Shaping a nanobody against spermidine N1-acetyltransferase

A protein surface mixes oily side chains, which gain from being covered, with charged and polar ones, which give up water only at a price. A binder has to cover the first kind while leaving the second with partners. Here the surface belongs to spermidine N1-acetyltransferase from Bacillota, and the binder is a nanobody. All structures and binding effects below are computed, not measured.

Target sequence: MITLRKLQLKDVPLMLEWMHDEEAKHIFQNNFAEIDDVAAKKFVENSFREDQQHFAIVDDQDDEYLGTISLKNIDLKNKNAEYAISTRKKARGTGANQKATESLLKYGFDKLQLHRIYLNVLSSNKRAISFYKKCGFIYEGKFKDHLFIDDRYQDLEWYAICKK

Starting nanobody: QVQLQESGGGLVQAGGSLRLSCAASGTIDSINEMGWYRQAPGKERELVASIFRVGAAKYADSVKGRFTISRDNAKNTVYLQMNSLKPEDTAVYYCAVDLLEYLTYDDKWDYWGQGTQVTVSS

Here is the predicted structure of the unmutated complex.
């Protein structure tokens, strides 16, 4: 069964796996290919703070790390936060990303009493966009030529779910 | 293991105030939600208020506007400021914490304090 838990130092080798994956170069603003185990350990140690919470997506049978899912920029005055998800290739097509997202959204809306959870994504990342729409995120707008990735300027799209 | 030490209970006149404290020791970096429950004689234990590490707080309807929960993350301590106390607030108040080792929704709390008596006289 897919569950969420706090990140642990034992997750670092598998976090580095998706960070160093060739596809990550084309999707993310950060140069994850150069992130080492020291930086990843520091991220894990600082992953539960007052404005952000990062969770491990795990299979509860063996506690195997499948990816990271996060609420960032948590703003309790305005009741909103930014969502992010990054997973290992083996999590694709298993339903893990959808179950993890459902759990995180319920946590944010029901436990933290947020009103709005939003994300951004490159317009070119059609697989992620299709996934976010399936999860109920609704398009809000596009920043044209916002990011320089893969030797070209790319559009950044914004999606959100607002609590009814 | 986490140990919880409650303080601040006592006897107070109706309309008065008390401030409860609960200090957690042990595995302190793993505490995500801290809360207060109360149990009056012959009644079920009920949630009074809870607060997450990020500061989100939740209150029972019967205490909204009179009680304020807060926490000091550096000290792993949760506080309950109880104002405008009524005789019906008389109960043993229990501190509870959830480590969030797994994100669940069954209202499971990992550790409980021993309780502190609050008595509100008319």
């Amino acid at each position: 069964m897919i569950t969420l838990r706090k990140l642990q130092l034992k997750d670092v080798p598998l976090m580095l796996e998706w960070m160093h994956d060739e596809e990550a170069k084309h999707i993310f603003q950060n140069n994850f290919a150069e992130i080492d185990d020291v930086a990843a350990k520091k991220f894990v140690e600082n992953s539960f703070r007052e404005d952000q919470q990062h969770f491990a997506i795990v299979d509860d049978q063996d506690d195997e790390y499948l990816g990271t899912i996060s609420l960032k920029n948590i703003d309790l005055k305005n009741k909103n936060a930014e969502y992010a998800i990054s997973t290992r290739k083996k999590a694709r097509g298993t339903g893990a990303n959808q179950k993890a997202t459902e759990s995180l959204l319920k946590y944010g809306f029901d436990k933290l009493q947020l009103h709005r959870i939003y994300l951004n994504v490159l317009s070119s990342n059609k697989r992620a966009i299709s996934f976010y729409k399936k999860c109920g995120f609704i398009y809000e707008g596009k920043f044209k030529d916002h990011l320089f990735i893969d030797d070209r300027y790319q559009d950044l799209e914004w999606y959100a779910i607002c609590k009814k | 293991q986490v140990q919880l030490q409650e303080s601040g209970g006592g006897l107070v006149q109706a309309g008065g105030s008390l401030r409860l404290s609960c200090a957690a020791s042990g595995t302190i970096d793993s505490i995500n939600e801290m809360g207060w429950y109360r149990q009056a004689p012959g009644k079920e234990r009920e949630l009074v208020a809870s607060i997450f590490r990020v500061g989100a707080a939740k209150y029972a309807d019967s205490v909204k506007g009179r009680f304020t929960i807060s926490r000091d993350n550096a000290k792993n301590t949760v506080y309950l400021q109880m104002n405008s106390l009524k005789p019906e607030d008389t109960a043993v108040y229990y501190c509870a914490v959830d480590l969030l080792e797994y994100l669940t929704y069954d209202d499971k709390w990992d550790y409980w304090g021993q309780g502190t008596q609050v008595t509100v006289s008319s």

Numbering runs sequentially along each chain, without an antibody scheme. Each step edits the parent, meaning the best nanobody so far. The starting design has no reliably predicted way of sitting on the target.

Q: How do Ile31Leu in CDR1 and Leu103Phe in CDR3 affect recognition of the target?

A: Predicted recognition suffers. One edit shifts a branch and the other adds a ring, but neither design docks convincingly, so contacts cannot explain the drop. The parent stays.

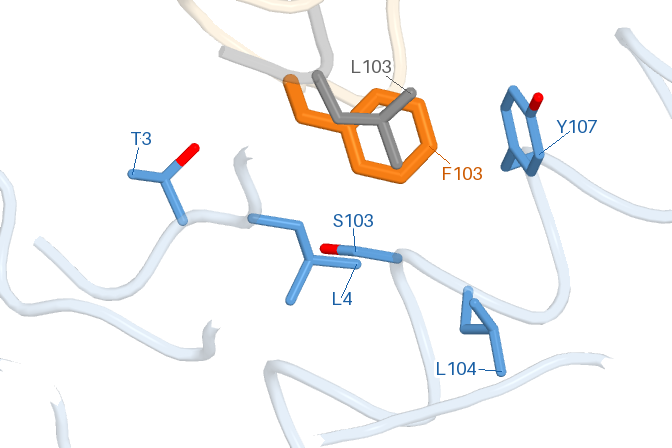
Leu103Phe near target Leu4 and Tyr107, with the old side chain gray, the new one orange and target residues blue. These views use one predicted model apiece and draw its polar contacts as dashes; the text counts only contacts that most of the models share.

Q: Is the effect of Leu103Trp with Tyr105Glu on affinity positive, negative, or null?

A: About null, as modelled. A bulky ring and a new acid in CDR3 leave the placement unresolved, and neither is kept.

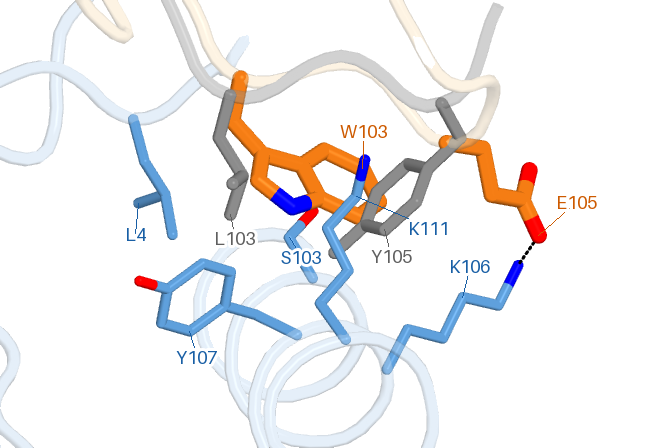
Leu103Trp and Tyr105Glu with target Leu4, Lys106, Tyr107 and Lys111.

Q: How would you characterise the impact of Gly55Thr on the bound state?

A: The computed bound state is destabilised, so Gly55 stays. Threonine may restrict a CDR2 backbone that needs glycine's freedom, though there are no trustworthy contacts to consult.

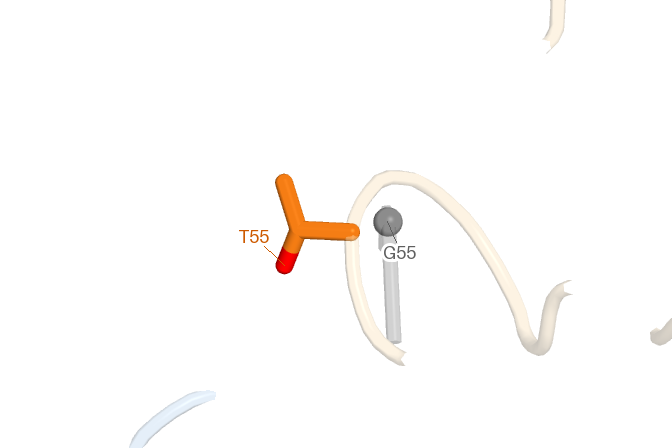
Gly55Thr, with the old binder laid onto the new pose and no target residue close enough to draw.

Q: Does the Ser30Ala and Phe52Asn variant retain, exceed, or fall short of the parent's binding?

A: It falls short in the prediction and is dropped. CDR1 loses a hydroxyl and CDR2 an aromatic ring, but with the docking uncertain, neither can be singled out.

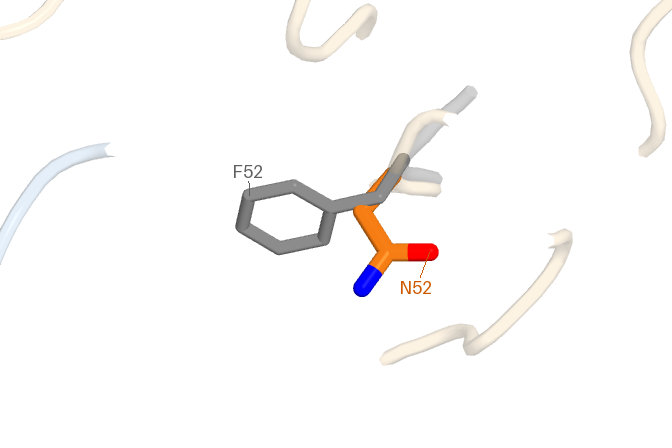
Phe52Asn, with the old binder laid onto the new pose and no target residue within drawing range.

Q: Would the nanobody bind better or worse after Leu100Met and Glu101Asp?

A: Worse, the model suggests. These conservative CDR3 edits give a more flexible hydrophobe and a shorter acid, with still no dependable interface to interpret. Both are discarded.

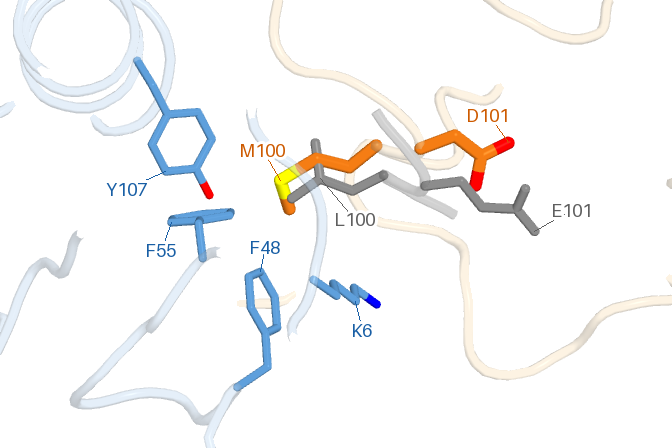
Leu100Met and Glu101Asp with target Lys6, Phe48, Phe55 and Tyr107.

Q: Would ordering Phe52Pro give me a better binder than I have now?

A: No, a worse one is expected, so the parent stands. The placement remains doubtful. Like asparagine earlier, proline removes the CDR2 aromatic ring, a hint that it may matter.

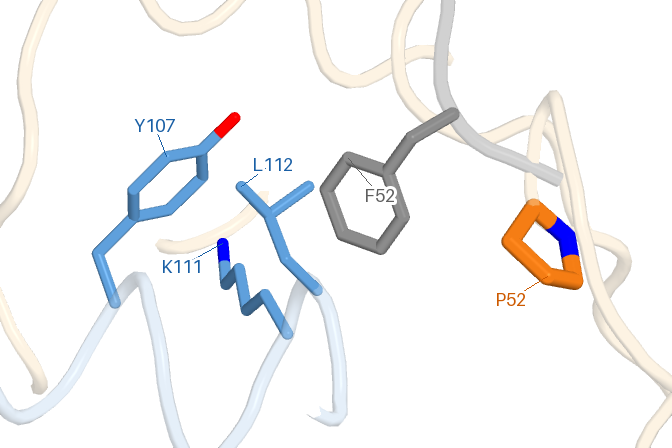
Phe52Pro with target Tyr107, Lys111 and Leu112.

Q: What does Tyr102Leu do to recognition?

A: Recognition suffers in the model, and Tyr102 stays. CDR3 gives up a ring and its hydroxyl, but no credible complex shows what either might touch.

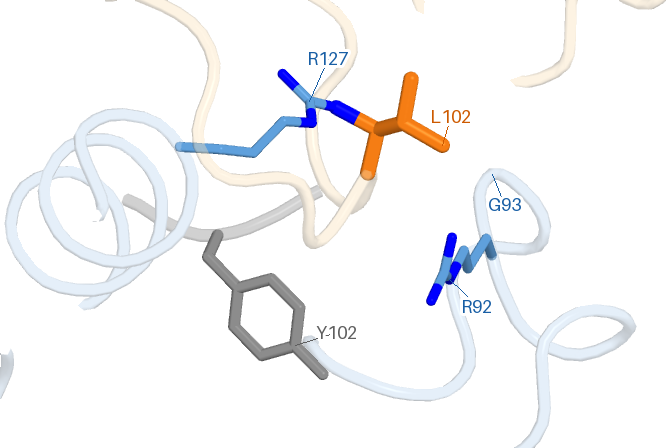
Tyr102Leu, with the old binder laid onto the new pose, near target Arg92, Gly93 and Arg127.

Q: Is the effect of Tyr105Leu on affinity positive, negative, or null?

A: Positive, by prediction, and this becomes the parent. A well-defined complex now appears. Leu105 in CDR3 rests against Lys106 and Tyr107 on a target helix, and its backbone hydrogen-bonds to target Lys111. A compact hydrophobe plausibly fits here better than tyrosine, or the glutamate tried alongside Leu103Trp.

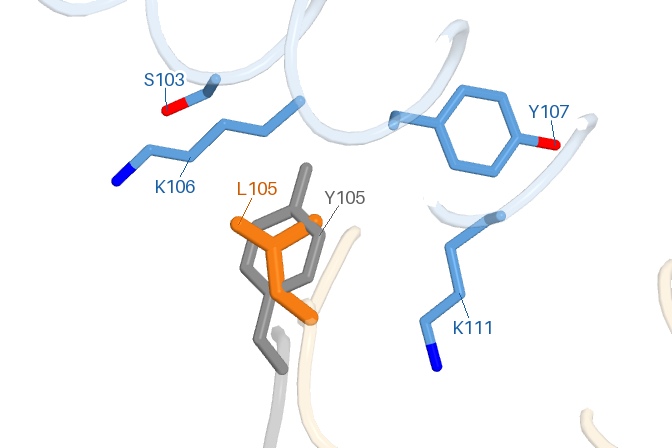
Tyr105Leu with target Ser103, Lys106, Tyr107 and Lys111.

Q: What is the impact of Asn32Leu on the bound state?

A: The modelled bound state is strongly destabilised, and the edit is dropped. Asn32 in CDR1 lies against target Phe48 and hydrogen-bonds to target Gln53 and Tyr107. Leucine's side chain cannot make those bonds, and the docking becomes uncertain again. This parent seems to depend on them.

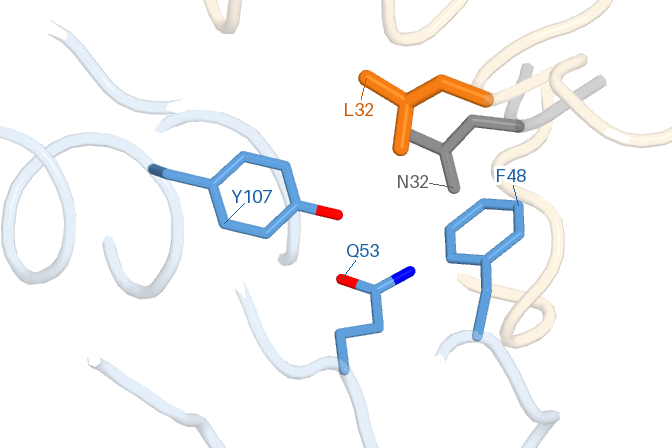
Asn32Leu with target Phe48, Gln53 and Tyr107.

Q: Does the Ala56Ser variant retain, exceed, or fall short of the parent's binding?

A: Its predicted binding falls far short, so Ala56 stays. This CDR2 methyl group nestles against target Leu76 and Leu112, and with serine no reliable placement survives. A hydroxyl probably pays to shed water there without finding a partner.

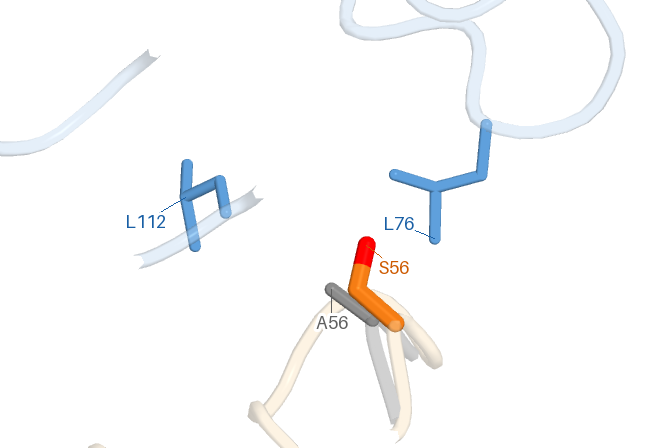
Ala56Ser, with the variant laid onto the earlier design's pose, beside target Leu76 and Leu112.

Q: Would the nanobody bind better or worse after Thr104Arg?

A: Better, according to the model, and the edit is kept. Both threonine and arginine at this CDR3 position only graze target Lys111, while binder Asn73 loses its hydrogen bond to target Glu50. The contacts do not account for the gain.

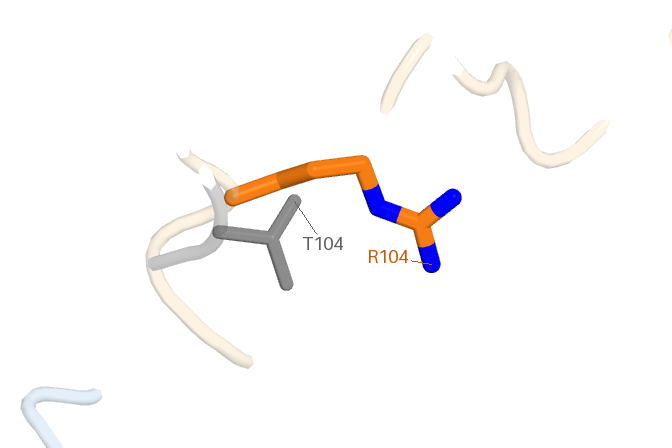
Thr104Arg, with no target residue near enough to show.

Q: Would ordering Arg53Ile give me a better binder?

A: Yes, a better one is predicted, and it becomes the parent. Arg53 in CDR2 just brushes target Phe48, whereas isoleucine settles against the ring, likely a better match for that oily surface. The backbones of binder Ser30 and Leu99 gain hydrogen bonds to target Lys6, and binder Asn73 recovers its bond to Glu50. Binder Phe52 slips off target Tyr107.

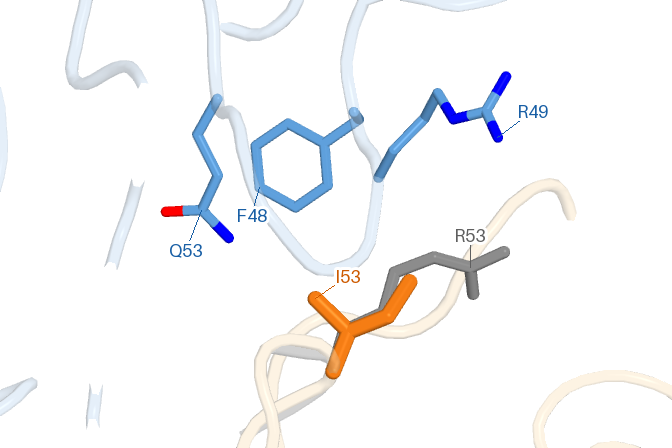
Arg53Ile with target Phe48, Arg49 and Gln53.

Q: How do Phe52Ala and Leu100Phe together affect recognition?

A: Computed recognition suffers badly, and neither is kept. Binder Phe52 covers target Lys111 and Leu112, while alanine hardly reaches Leu112. At position 100, leucine meets target Phe55 and Tyr107, and phenylalanine instead meets Lys6, Phe48 and Phe55.

Binder Asn32 loses target Phe48 and Tyr107, and binder Val54 loses target Ile74. A new salt bridge from binder Glu33 to Lys111 does not compensate. Losing the ring at 52 would fit the earlier steps, but either edit could be responsible.

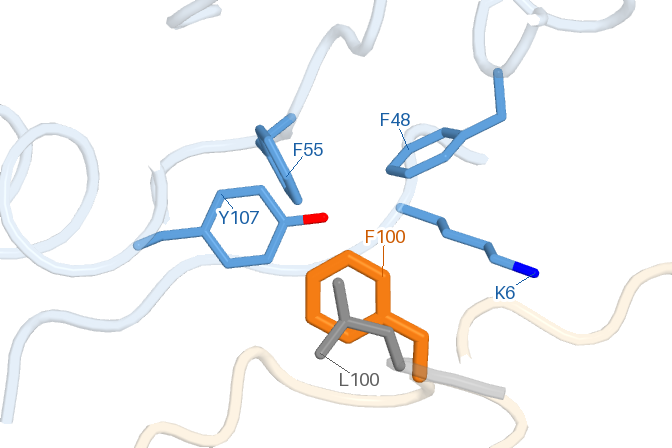
Leu100Phe with target Lys6, Phe48, Phe55 and Tyr107.

Q: Is the effect of Ser30Thr with Asn32Leu on affinity positive, negative, or null?

A: Positive in the prediction, and both carry forward. In CDR1, Thr30 leans on target Lys6 where serine hydrogen-bonds to it, and Leu32 trades asparagine's polar bonds and Phe48 contact for packing against target Tyr107. Binder Phe52 regains Tyr107, Leu100 reaches target Lys6 and Leu105 reaches target Ser103. Binder Val54 leaves target Glu50 and Gln53, and the Asn73 bond goes.

Asn32Leu alone was very costly in an earlier parent, so context seems to matter. Thr30, Ile53 or Arg104 may be making the difference.

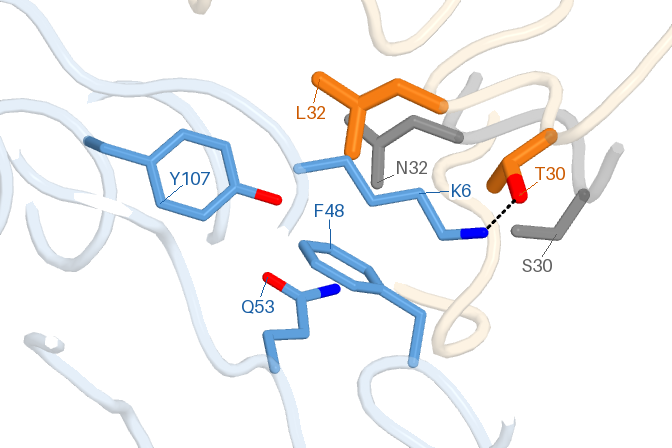
Asn32Leu and Ser30Thr with target Lys6, Phe48, Gln53 and Tyr107.

Q: How would you characterise the impact of Glu33Arg and Asp98Glu on the bound state?

A: The modelled bound state is stabilised, and both are kept. Neither original residue holds a steady target contact. The longer Glu98 in CDR3 forms a salt bridge with target Lys111, while binder Asp107 loses its own. Arg33 in CDR1 puts a like charge near that lysine, normally a liability.

Binder Arg104 gains a backbone hydrogen bond to Lys111 and Ile53 renews its Phe48 packing, though Thr30 stops packing against Lys6. The new bridge may help, but the edits are not tested separately.

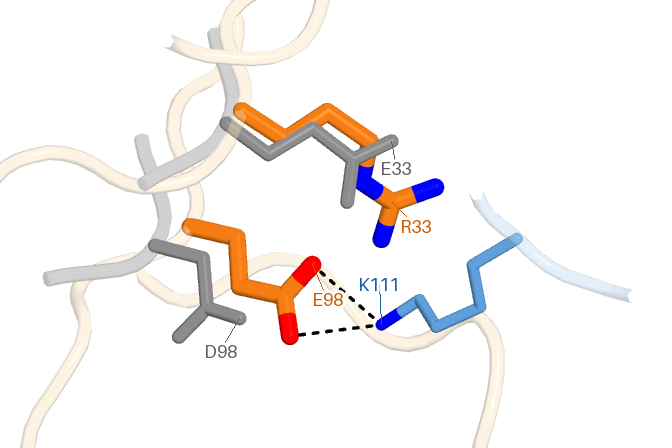
Asp98Glu and Glu33Arg with target Lys111.

The best design overall carries Ser30Thr, Asn32Leu, Glu33Arg, Arg53Ile, Asp98Glu, Thr104Arg and Tyr105Leu. It is predicted to bind far better than the start, through a confidently modelled interface.

Final nanobody: QVQLQESGGGLVQAGGSLRLSCAASGTIDTILRMGWYRQAPGKERELVASIFIVGAAKYADSVKGRFTISRDNAKNTVYLQMNSLKPEDTAVYYCAVELLEYLRLDDKWDYWGQGTQVTVSS

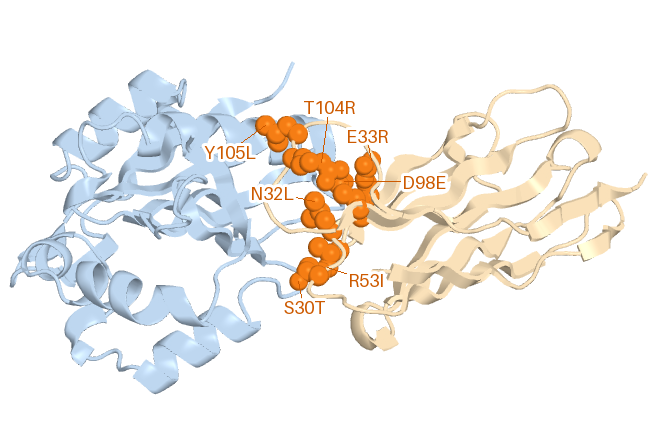
The whole final complex, with the target pale blue, the binder pale orange and side chains that differ from the start as orange spheres.

For this target, the predictions favor hydrophobic cover with polar partners around it. Binder Leu32, Phe52, Leu103 and Leu105 gather around target Tyr107. Ile53 and Leu100 cover target Phe48, Leu100 and Leu103 meet target Phe55, and Phe52, Val54 and Ala56 cover target Leu112.

Target Lys111 takes an acid at binder position 98 and backbone hydrogen bonds from Arg104 and Asp106. Binder Thr30 hydrogen-bonds to target Lys6, and Leu103 pairs backbone to backbone with target Leu4. Binder Tyr102 lies over target Thr3, Arg5 and Val58 and hydrogen-bonds to Asp63.

The predictions favor compact hydrophobes at binder positions 53 and 105, aromatics at 52 and 102, and glycine at 55. They argue against a hydroxyl at 56, and against giving up the polar bonds at 32 without checking the surrounding design.